# An antibody Fv against a DUF2584 protein

The target is a DUF2584 domain-containing protein from Bacillaceae, possibly a single domain of it. Its site consists mostly of loops, mixing hydrophobic, polar and charged side chains.

Target sequence: MGMPMELNTMIVTKNKEIRLKSSNLYTLTKEGYRLYPLDIPLEIRKTKETKPVAIAKINEMTWKDGQTELTYELLDLNTVN

Starting Fv: VH: QVQLVQSGAEVKKPGSSVKVSCKASGGLSSDYTISWVRQAPGQGLEWMGWIIPGLNITNYAQKFQGRVIITADESSNTAYMELNSLKSEDTAVYYCAKAEIYDDDEGNLKPASGFDIWGQGTMVTVSS VL: DIVLTQTPLSLPVSLGDQASISCRSSQSLVDSDGDTNLHWYLQKPGQSPKLLIYKVSNRFSGVPDRFSGSGSGTDFTLKISRVEAEDLGVYFCSQLGALFTATFGAGTKLELK

Structure prediction before any mutation:
Amino acid sequence: MGMPMELNTMIVTKNKEIRLKSSNLYTLTKEGYRLYPLDIPLEIRKTKETKPVAIAKINEMTWKDGQTELTYELLDLNTVN
Amino acid sequence: QVQLVQSGAEVKKPGSSVKVSCKASGGLSSDYTISWVRQAPGQGLEWMGWIIPGLNITNYAQKFQGRVIITADESSNTAYMELNSLKSEDTAVYYCAKAEIYDDDEGNLKPASGFDIWGQGTMVTVSS
Amino acid sequence: DIVLTQTPLSLPVSLGDQASISCRSSQSLVDSDGDTNLHWYLQKPGQSPKLLIYKVSNRFSGVPDRFSGSGSGTDFTLKISRVEAEDLGVYFCSQLGALFTATFGAGTKLELK
């Protein structure tokens, strides 16, 4: 069987996110099949070790070819820093 | 070391609900899951669901979806499992159990081991 | 859905015997890090289960070295080199892996002949 689906509770971007035009929507592709909660705001971090830079919610997850593509919406450029 | 201490035995009628508590000495944390596992008399172990306490994210076994509600109260360091619409086959010992979360540098979560800490169990008897 | 099949379901022994318990998984238990998420528990009468072995072969803290785990793929074994009275009870294999969901084998009762 292929790759297991594994839990993720924060969005680690490593500067690979792509902003969709003049919006607060972003896409991000990550290796492996990942499941993010859809119902709650999630922290965005540039790396796991850095402070959160924003809060977002996941609008869409797609699993194909061993990868997870997220579309997420910024909710707050917050002061969690 | 974390210890899990559960509420006392309960006797319930069919159709009612039960809510079992699980207090974590040393506090509830998003560094681990709290799962609920039950064992009917003379039977094996059956996983019911888990919660990540700090995040209040839950996942339920399909068999219990719609009947089980798992919650956590960080101020009292207590997790709860509520089972509704009780039937005689719900007679069992109910355990809470802890599993540490390993987080890689990409935010991917996996168990660090098995269930390393278990509560003492709570007997729930459903009888008419 | 993952099914774990334990054999035997009952294992009568004399103290000092070797004991061997088998667990077979219906599918791979390997995660994205290459770890195999197969665990073993002992439940003594009237007690909660206790973790013995995690991720196939790692003894949990305080577990005597007469307990060993092995296996690969979908076939796993728990061995007890010299059974002592305190080892009697029910042994469960379990998976706890993807999405932190868990499955348990039916259990193997280790009991005196």
């Amino acid at each position: 069987m292929g790759m297991p689906m594994e839990l993720n509770t924060m969005i680690v971007t490593k500067n690979k996110e792509i902003r969709l035009k003049s919006s607060n929507l972003y896409t991000l592709t990550k290796e492996g099949y990942r499941l993010y909660p859809l119902d709650i705001p999630l922290e965005i971090r540039k790396t796991k070790e850095t402070k959160p830079v924003a809060i977002a919610k996941i609008n869409e997850m797609t699993w194909k070819d061993g990868q997870t593509e997220l579309t997420y919406e910024l909710l707050d450029l917050n002061t969690v820093n | 070391q974390v210890q899990l201490v559960q509420s006392g035995a309960e006797v319930k009628k069919p159709g009612s609900s039960v809510k079992v508590s699980c207090k974590a000495s040393g506090g509830l944390s998003s560094d681990y899951t709290i799962s609920w596992v039950r064992q009917a008399p003379g039977q094996g172990l059956e996983w019911m669901g888990w919660i990540i306490p700090g995040l209040n994210i839950t996942n339920y076994a399909q068999k219990f979806q719609g009947r089980v509600i798992i919650t956590a109260d960080e101020s009292s360091n207590t997790a709860y499992m509520e089972l509704n619409s009780l039937k005689s086959e719900d007679t069992a010992v109910y355990y809470c159990a802890k599993a540490e979360i390993y987080d890689d540098d990409e935010g991917n979560l996996k168990p660090a081991s098995g269930f390393d800490i278990w509560g003492q169990g709570t007997m729930v008897t459903v009888s008419s | 859905d993952i099914v774990l099949t334990q054999t035997p379901l009952s294992l009568p022994v004399s103290l000092g015997d070797q004991a061997s318990i088998s667990c077979r998984s219906s599918q791979s238990l390997v995660d994205s890090d290459g770890d195999t998420n197969l665990h073993w528990y002992l439940q003594k009468p009237g007690q909660s289960p206790k973790l013995l072995i995690y991720k196939v072969s790692n003894r949990f803290s305080g577990v005597p070295d007469r307990f060993s785990g092995s296996g690969s793929g979908t076939d796993f074994t728990l061995k007890i080199s010299r059974v002592e009275a305190e080892d009697l009870g029910v042994y469960f294999c379990s998976q706890l892996g993807a999405l932190f969901t868990a499955t348990f084998g039916a259990g193997t009762k280790l009991e005196l002949k």

Binder residues are marked HC (heavy chain) or LC (light chain), and unmarked residues belong to the target. Numbering is sequential along each chain. All structures and binding effects here, however plausible, are computed rather than measured. Each trial modifies the parent, the best design so far.

## CDR-H3 and its neighboring loops

Trial 1. HC Gly107 in CDR-H3 grazes Leu7, Asn8, Thr9, Val12 and Arg34, while LC Leu99 in CDR-L3 rests against Met5, Glu6, Leu7 and Leu35. Does HC Gly107→Gln/LC Leu99→Tyr weaken the interaction?

Prediction: Yes, greatly, and the parent stays. No reliable complex emerges. Either larger side chain could crowd the interface, but their effects cannot be separated.

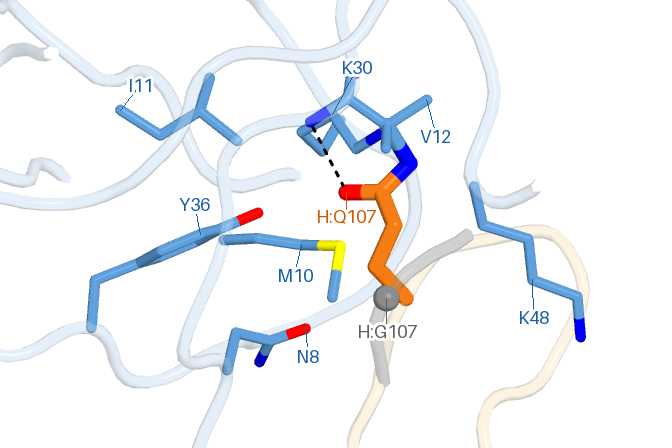
HC Gly107→Gln near Asn8, Met10 and Val12, with the old residue gray, the new orange and the target's residues blue. Only one of the repeated predictions is pictured each time, with dashes for its possible hydrogen bonds; the text goes by what most predictions agree on, which may be fewer bonds.

Trial 2. In CDR-H3, HC Asn108 hydrogen-bonds to Glu6 and Asn8, and HC Lys110 lies against Glu6 in a salt bridge. Does HC Asn108→Thr/HC Lys110→Arg hurt or help binding?

Prediction: It helps, and both substitutions are carried forward. Threonine packs against Glu6 and hydrogen-bonds to Asn8 and Arg34, with a backbone bond to Asn8, while arginine keeps the salt bridge. Nearby, HC Asp103 gains contact with Met10. The reworked polar network may explain the gain, though neither substitution is tested alone.

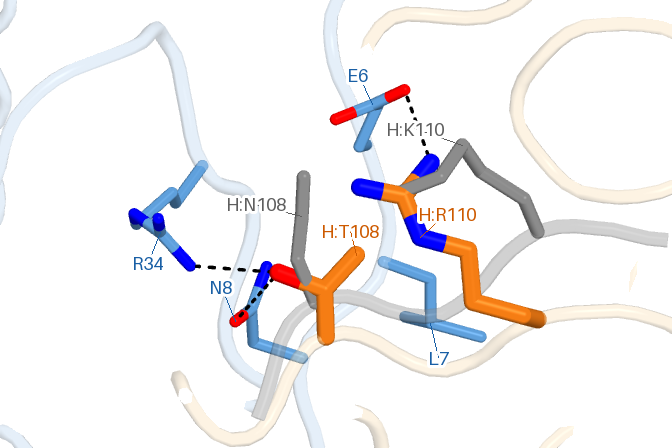
HC Asn108→Thr/HC Lys110→Arg with Glu6, Leu7, Asn8 and Arg34.

Trial 3. HC Trp50 in CDR-H2 leans on Leu7, and HC Asp105 in CDR-H3 forms a salt bridge with Lys14. In which direction does HC Trp50→Met/HC Asp105→Thr push binding?

Prediction: Downward, so the parent stays. Methionine finds no lasting contact, and threonine only skims Val12, Lys14, Lys48 and Glu49. HC Ile57 shifts from Pro37 and Ile40 to Leu7. The lost aromatic packing, the lost charge pair or both may be responsible.

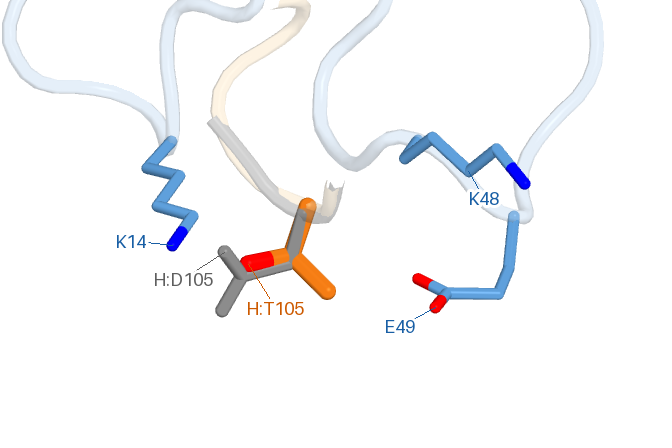
HC Asp105→Thr with Lys14, Lys48 and Glu49.

Trial 4. HC Ile57 in CDR-H2 contacts Pro37 and Ile40, while HC Thr108 engages Glu6, Asn8 and Arg34. Weaker or stronger: the binder with HC Ile57→Ala/HC Thr108→Asn?

Prediction: Much weaker, with no dependable placement, and both are dropped. The starting design accommodates this asparagine, so trimming the hydrophobic isoleucine probably adds to any cost of giving up threonine.

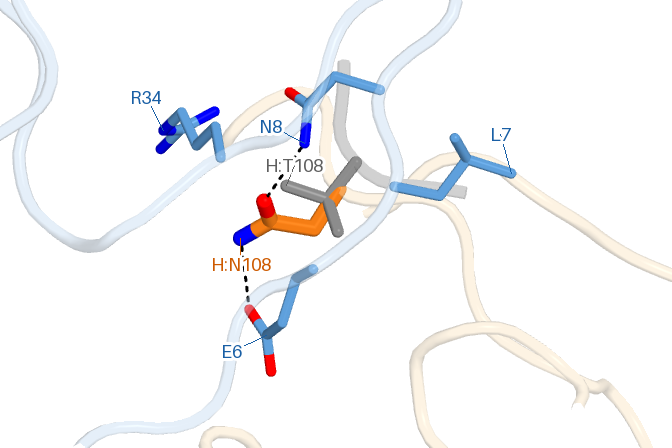
HC Thr108→Asn with Glu6, Leu7, Asn8 and Arg34.

## CDR-H3 and the target's charged residues

Trial 5. HC Asp103 touches Met10 and has a backbone hydrogen bond with Lys48. HC Glu106 lies along Lys14 and forms salt bridges with it and Lys30. Does HC Asp103→Glu/HC Glu106→Asp strengthen binding?

Prediction: No, binding gets weaker, and the parent stays. The new glutamate adds a hydrogen bond to Thr9. The shorter aspartate keeps the salt bridges and adds one with Arg34, but no longer packs against Lys14. These contacts do not readily explain the decline.

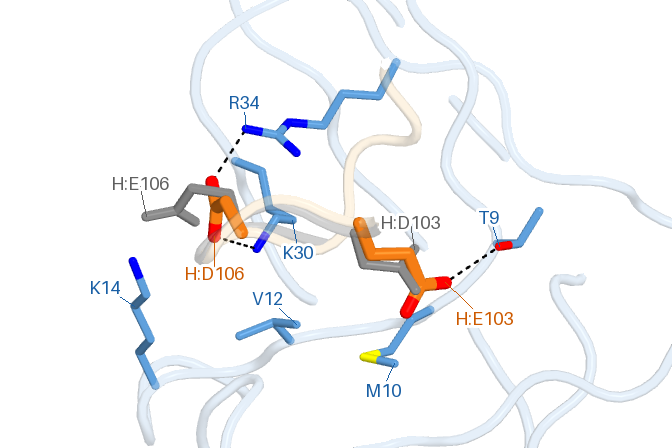
HC Asp103→Glu/HC Glu106→Asp with Thr9, Met10, Lys14, Lys30 and Arg34.

Trial 6. HC Gly107 brushes Asn8, Thr9, Met10 and Val12. HC Leu109 packs against Leu7, and their backbones hydrogen-bond. What happens to binding in the HC Gly107→Lys/HC Leu109→Tyr variant?

Prediction: It likely falls sharply, and neither is kept. The binder has no convincing position on the target. Added bulk at either site could prevent the close approach that backbone pairing requires.

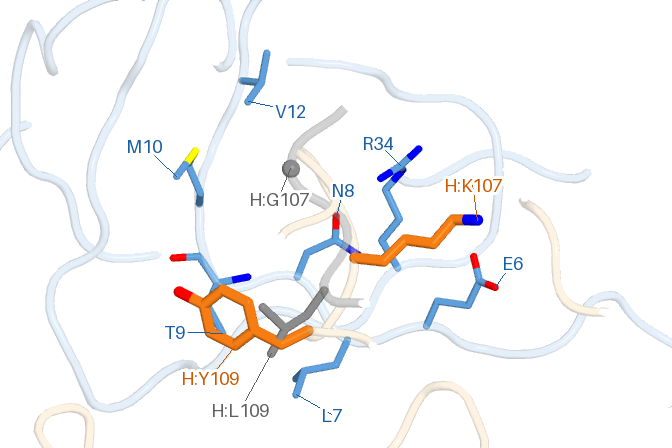
HC Gly107→Lys/HC Leu109→Tyr, overlaid on the parent's pose, near Leu7, Asn8 and Thr9.

Trial 7. HC Glu106 pairs with Lys14 and Lys30 and has a backbone hydrogen bond with the latter. Does HC Glu106→Lys weaken the interaction?

Prediction: Yes, severely, so glutamate stays. No trustworthy bound arrangement remains. Reversing the charge probably turns attraction to the target's lysines into repulsion.

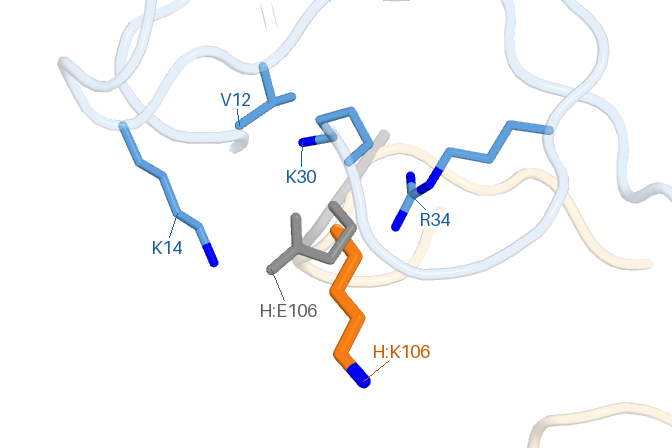
HC Glu106→Lys with Val12, Lys14, Lys30 and Arg34.

Trial 8. HC Thr108 touches Glu6 and hydrogen-bonds to Asn8 and Arg34, while LC Ser32 in CDR-L1 hydrogen-bonds to Glu6. Does HC Thr108→Leu/LC Ser32→Asn hurt or help binding?

Prediction: It hurts badly, and the parent stays. The complex is too uncertain to assign contacts. Leucine lacks threonine's hydroxyl and asparagine is longer than serine, so either might disrupt the polar network around Glu6.

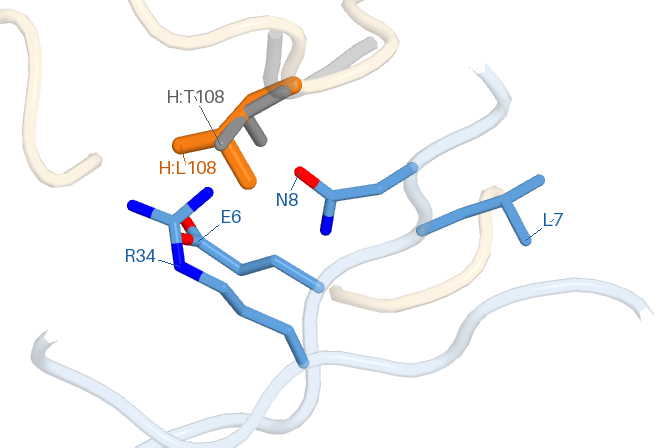
HC Thr108→Leu with Glu6, Leu7, Asn8 and Arg34.

Trial 9. HC Asp103 meets Met10 and Lys48, and HC Gly107 lightly contacts Asn8, Thr9, Met10 and Val12. In which direction does HC Asp103→Glu/HC Gly107→Asp push binding?

Prediction: Steeply downward, without a credible complex, and both are discarded. Neutral, positive and negative replacements for this glycine all accompany large losses. That suggests a need for its small size or backbone freedom, although each comes with a second substitution.

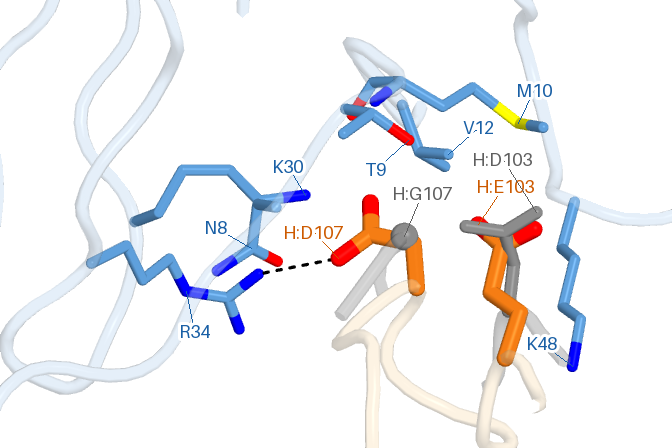
HC Asp103→Glu/HC Gly107→Asp with Asn8, Thr9, Met10, Val12 and Lys48.

Trial 10. HC Ile57 sits against Pro37 and Ile40, and the contacts of HC Thr108 include a backbone hydrogen bond with Asn8. Weaker or stronger: the binder with HC Ile57→Thr/HC Thr108→Pro?

Prediction: Far weaker, and the parent stays. No clear binding mode appears. Proline removes a hydroxyl and a backbone NH, while threonine offers less hydrophobic surface than isoleucine. Both changes could contribute.

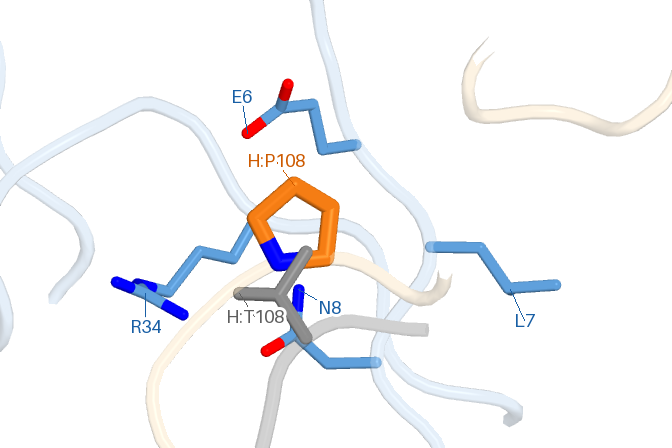
HC Thr108→Pro, overlaid on the parent's pose, with Glu6, Asn8 and Arg34.

Trial 11. HC Asp103 rests on Met10 and has its backbone bond with Lys48. Does HC Asp103→Asn strengthen binding?

Prediction: Yes, and this variant becomes the parent. Asparagine keeps those contacts and adds a hydrogen bond to Thr9. Glutamate also reaches Thr9 in trial 5 without a net benefit, so shedding the charge at the same size may matter more than the bond.

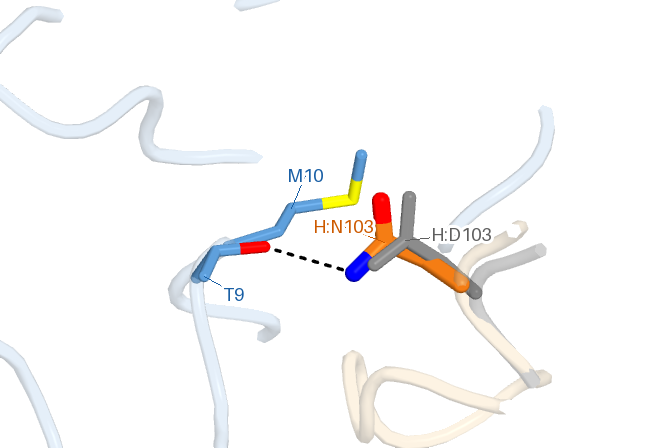
HC Asp103→Asn with Thr9 and Met10.

## The hydrophobic patch and the Glu6 edge

Trial 12. HC Ile57 covers Pro37 and Ile40, and LC Leu99 now touches Leu7 and Leu35. What happens to binding in the HC Ile57→Asp/LC Leu99→Lys variant?

Prediction: It likely goes down, and neither is kept. Aspartate still meets Pro37 and Ile40, but lysine leaves the leucines for Pro4. Despite new backbone hydrogen bonds elsewhere, charged groups probably suit these nonpolar surfaces poorly.

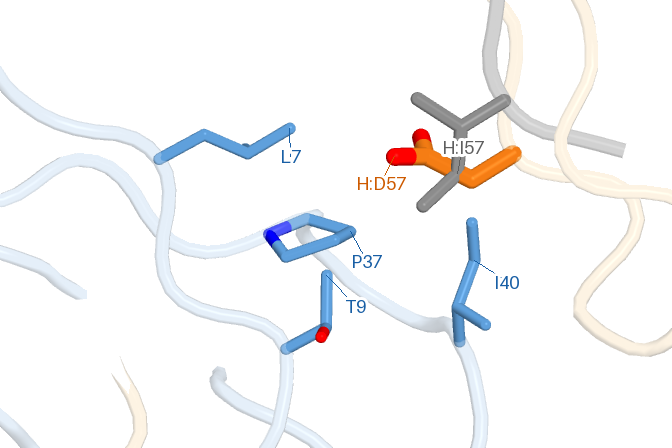
HC Ile57→Asp with Leu7, Thr9, Pro37 and Ile40.

Trial 13. HC Thr108 still packs against Glu6 and hydrogen-bonds to Asn8 and Arg34. Does HC Thr108→His weaken the interaction?

Prediction: Yes, so threonine stays. Histidine touches Glu6 and Arg34 and hydrogen-bonds to Asn8, but loses the Arg34 hydrogen bond and the backbone bond with Asn8. HC Asn103 also releases Thr9 and Met10, and HC Glu106 loses its Lys14 salt bridge, suggesting that the ring displaces the loop.

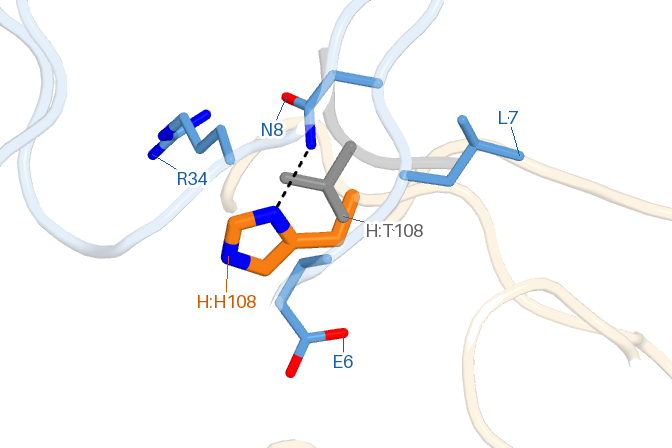
HC Thr108→His with Glu6, Leu7, Asn8 and Arg34.

Trial 14. HC Leu55 in CDR-H2 touches Thr9, and HC Asp105 now lies near the similarly charged Glu49. Does HC Leu55→Phe/HC Asp105→Pro hurt or help binding?

Prediction: It helps, and both enter the parent. Phenylalanine spans Thr9, Ile40 and Leu42, while proline just grazes Val12, Lys14 and Lys48. HC Ile57 gives up Ile40, and HC Asn103 loses its Thr9 bond. Broader hydrophobic packing, relief of repulsion or a stiffer loop could each underlie the gain.

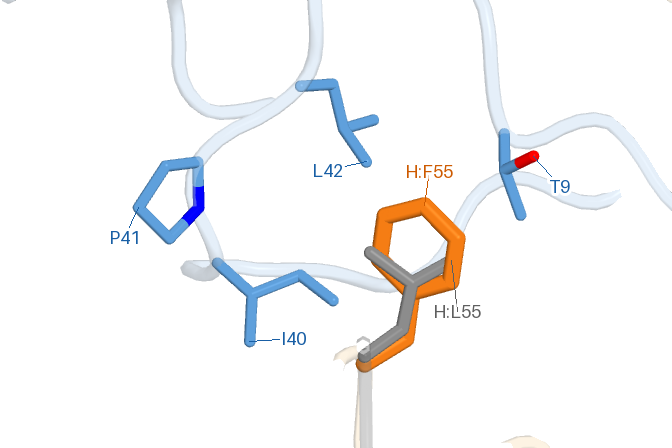
HC Leu55→Phe with Thr9, Ile40, Pro41 and Leu42.

Trial 15. HC Arg110 forms a salt bridge with Glu6. In which direction does HC Arg110→Tyr push binding?

Prediction: Sharply downward, so arginine stays. Tyrosine hardly reaches Glu6, and losing the complementary charge is the likely cause.

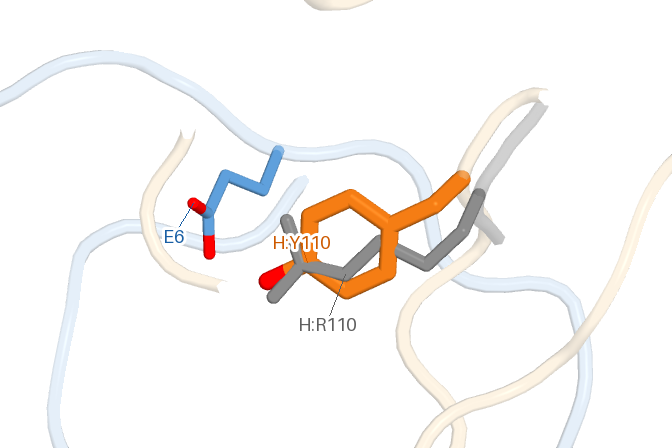
HC Arg110→Tyr with Glu6.

Trial 16. HC Phe55 lies across Thr9, Ile40 and Leu42, and LC Phe100 in CDR-L3 contacts Leu7. Weaker or stronger: the binder with HC Phe55→His/LC Phe100→Trp?

Prediction: Weaker, and the parent stays. Histidine makes no persistent contact. Tryptophan keeps hold of Leu7, but LC Leu99 loses it. The more polar histidine may suit the patch poorly, or tryptophan may crowd its neighbor.

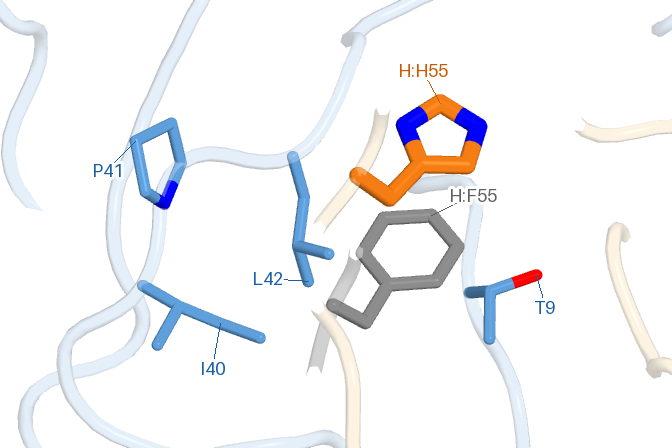
HC Phe55→His with Thr9, Ile40, Pro41 and Leu42.

## The whole interface

The best design comes from trial 14 and is predicted to bind far better than the start. It carries HC Leu55→Phe/HC Asp103→Asn/HC Asp105→Pro/HC Asn108→Thr/HC Lys110→Arg.

Final Fv: VH: QVQLVQSGAEVKKPGSSVKVSCKASGGLSSDYTISWVRQAPGQGLEWMGWIIPGFNITNYAQKFQGRVIITADESSNTAYMELNSLKSEDTAVYYCAKAEIYNDPEGTLRPASGFDIWGQGTMVTVSS VL: DIVLTQTPLSLPVSLGDQASISCRSSQSLVDSDGDTNLHWYLQKPGQSPKLLIYKVSNRFSGVPDRFSGSGSGTDFTLKISRVEAEDLGVYFCSQLGALFTATFGAGTKLELK

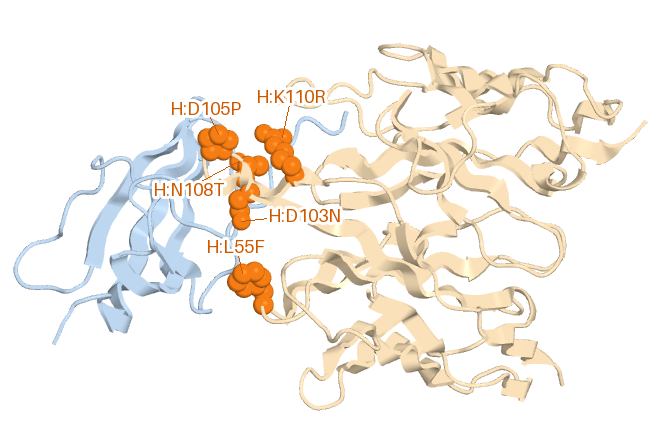
The final complex, with the target pale blue, the binder pale orange and side chains that differ from the start as orange spheres.

The predictions favor a CDR-H3 that fits closely along Glu6 to Met10, with HC Leu109 pairing its backbone with Leu7. They favor compact residues around it: neutral HC Asn103 at Met10, hydroxyl-bearing HC Thr108 at Asn8 and Arg34, and probably HC Gly107. Complementary charges matter too, with acidic HC Glu106 facing Lys14 and Lys30, and basic HC Arg110 facing Glu6, which LC Ser32 also engages.

On evidence from paired substitutions, they also favor hydrophobic cover: HC Trp50, LC Leu99 and LC Phe100 around Leu7, HC Ile57 at Leu7 and Pro37, and HC Phe55 across Thr9, Ile40 and Leu42. They disfavor breaking the charge pairs of HC Glu106 or HC Arg110, adding bulk in the middle of CDR-H3, and putting small or polar side chains on the hydrophobic patch.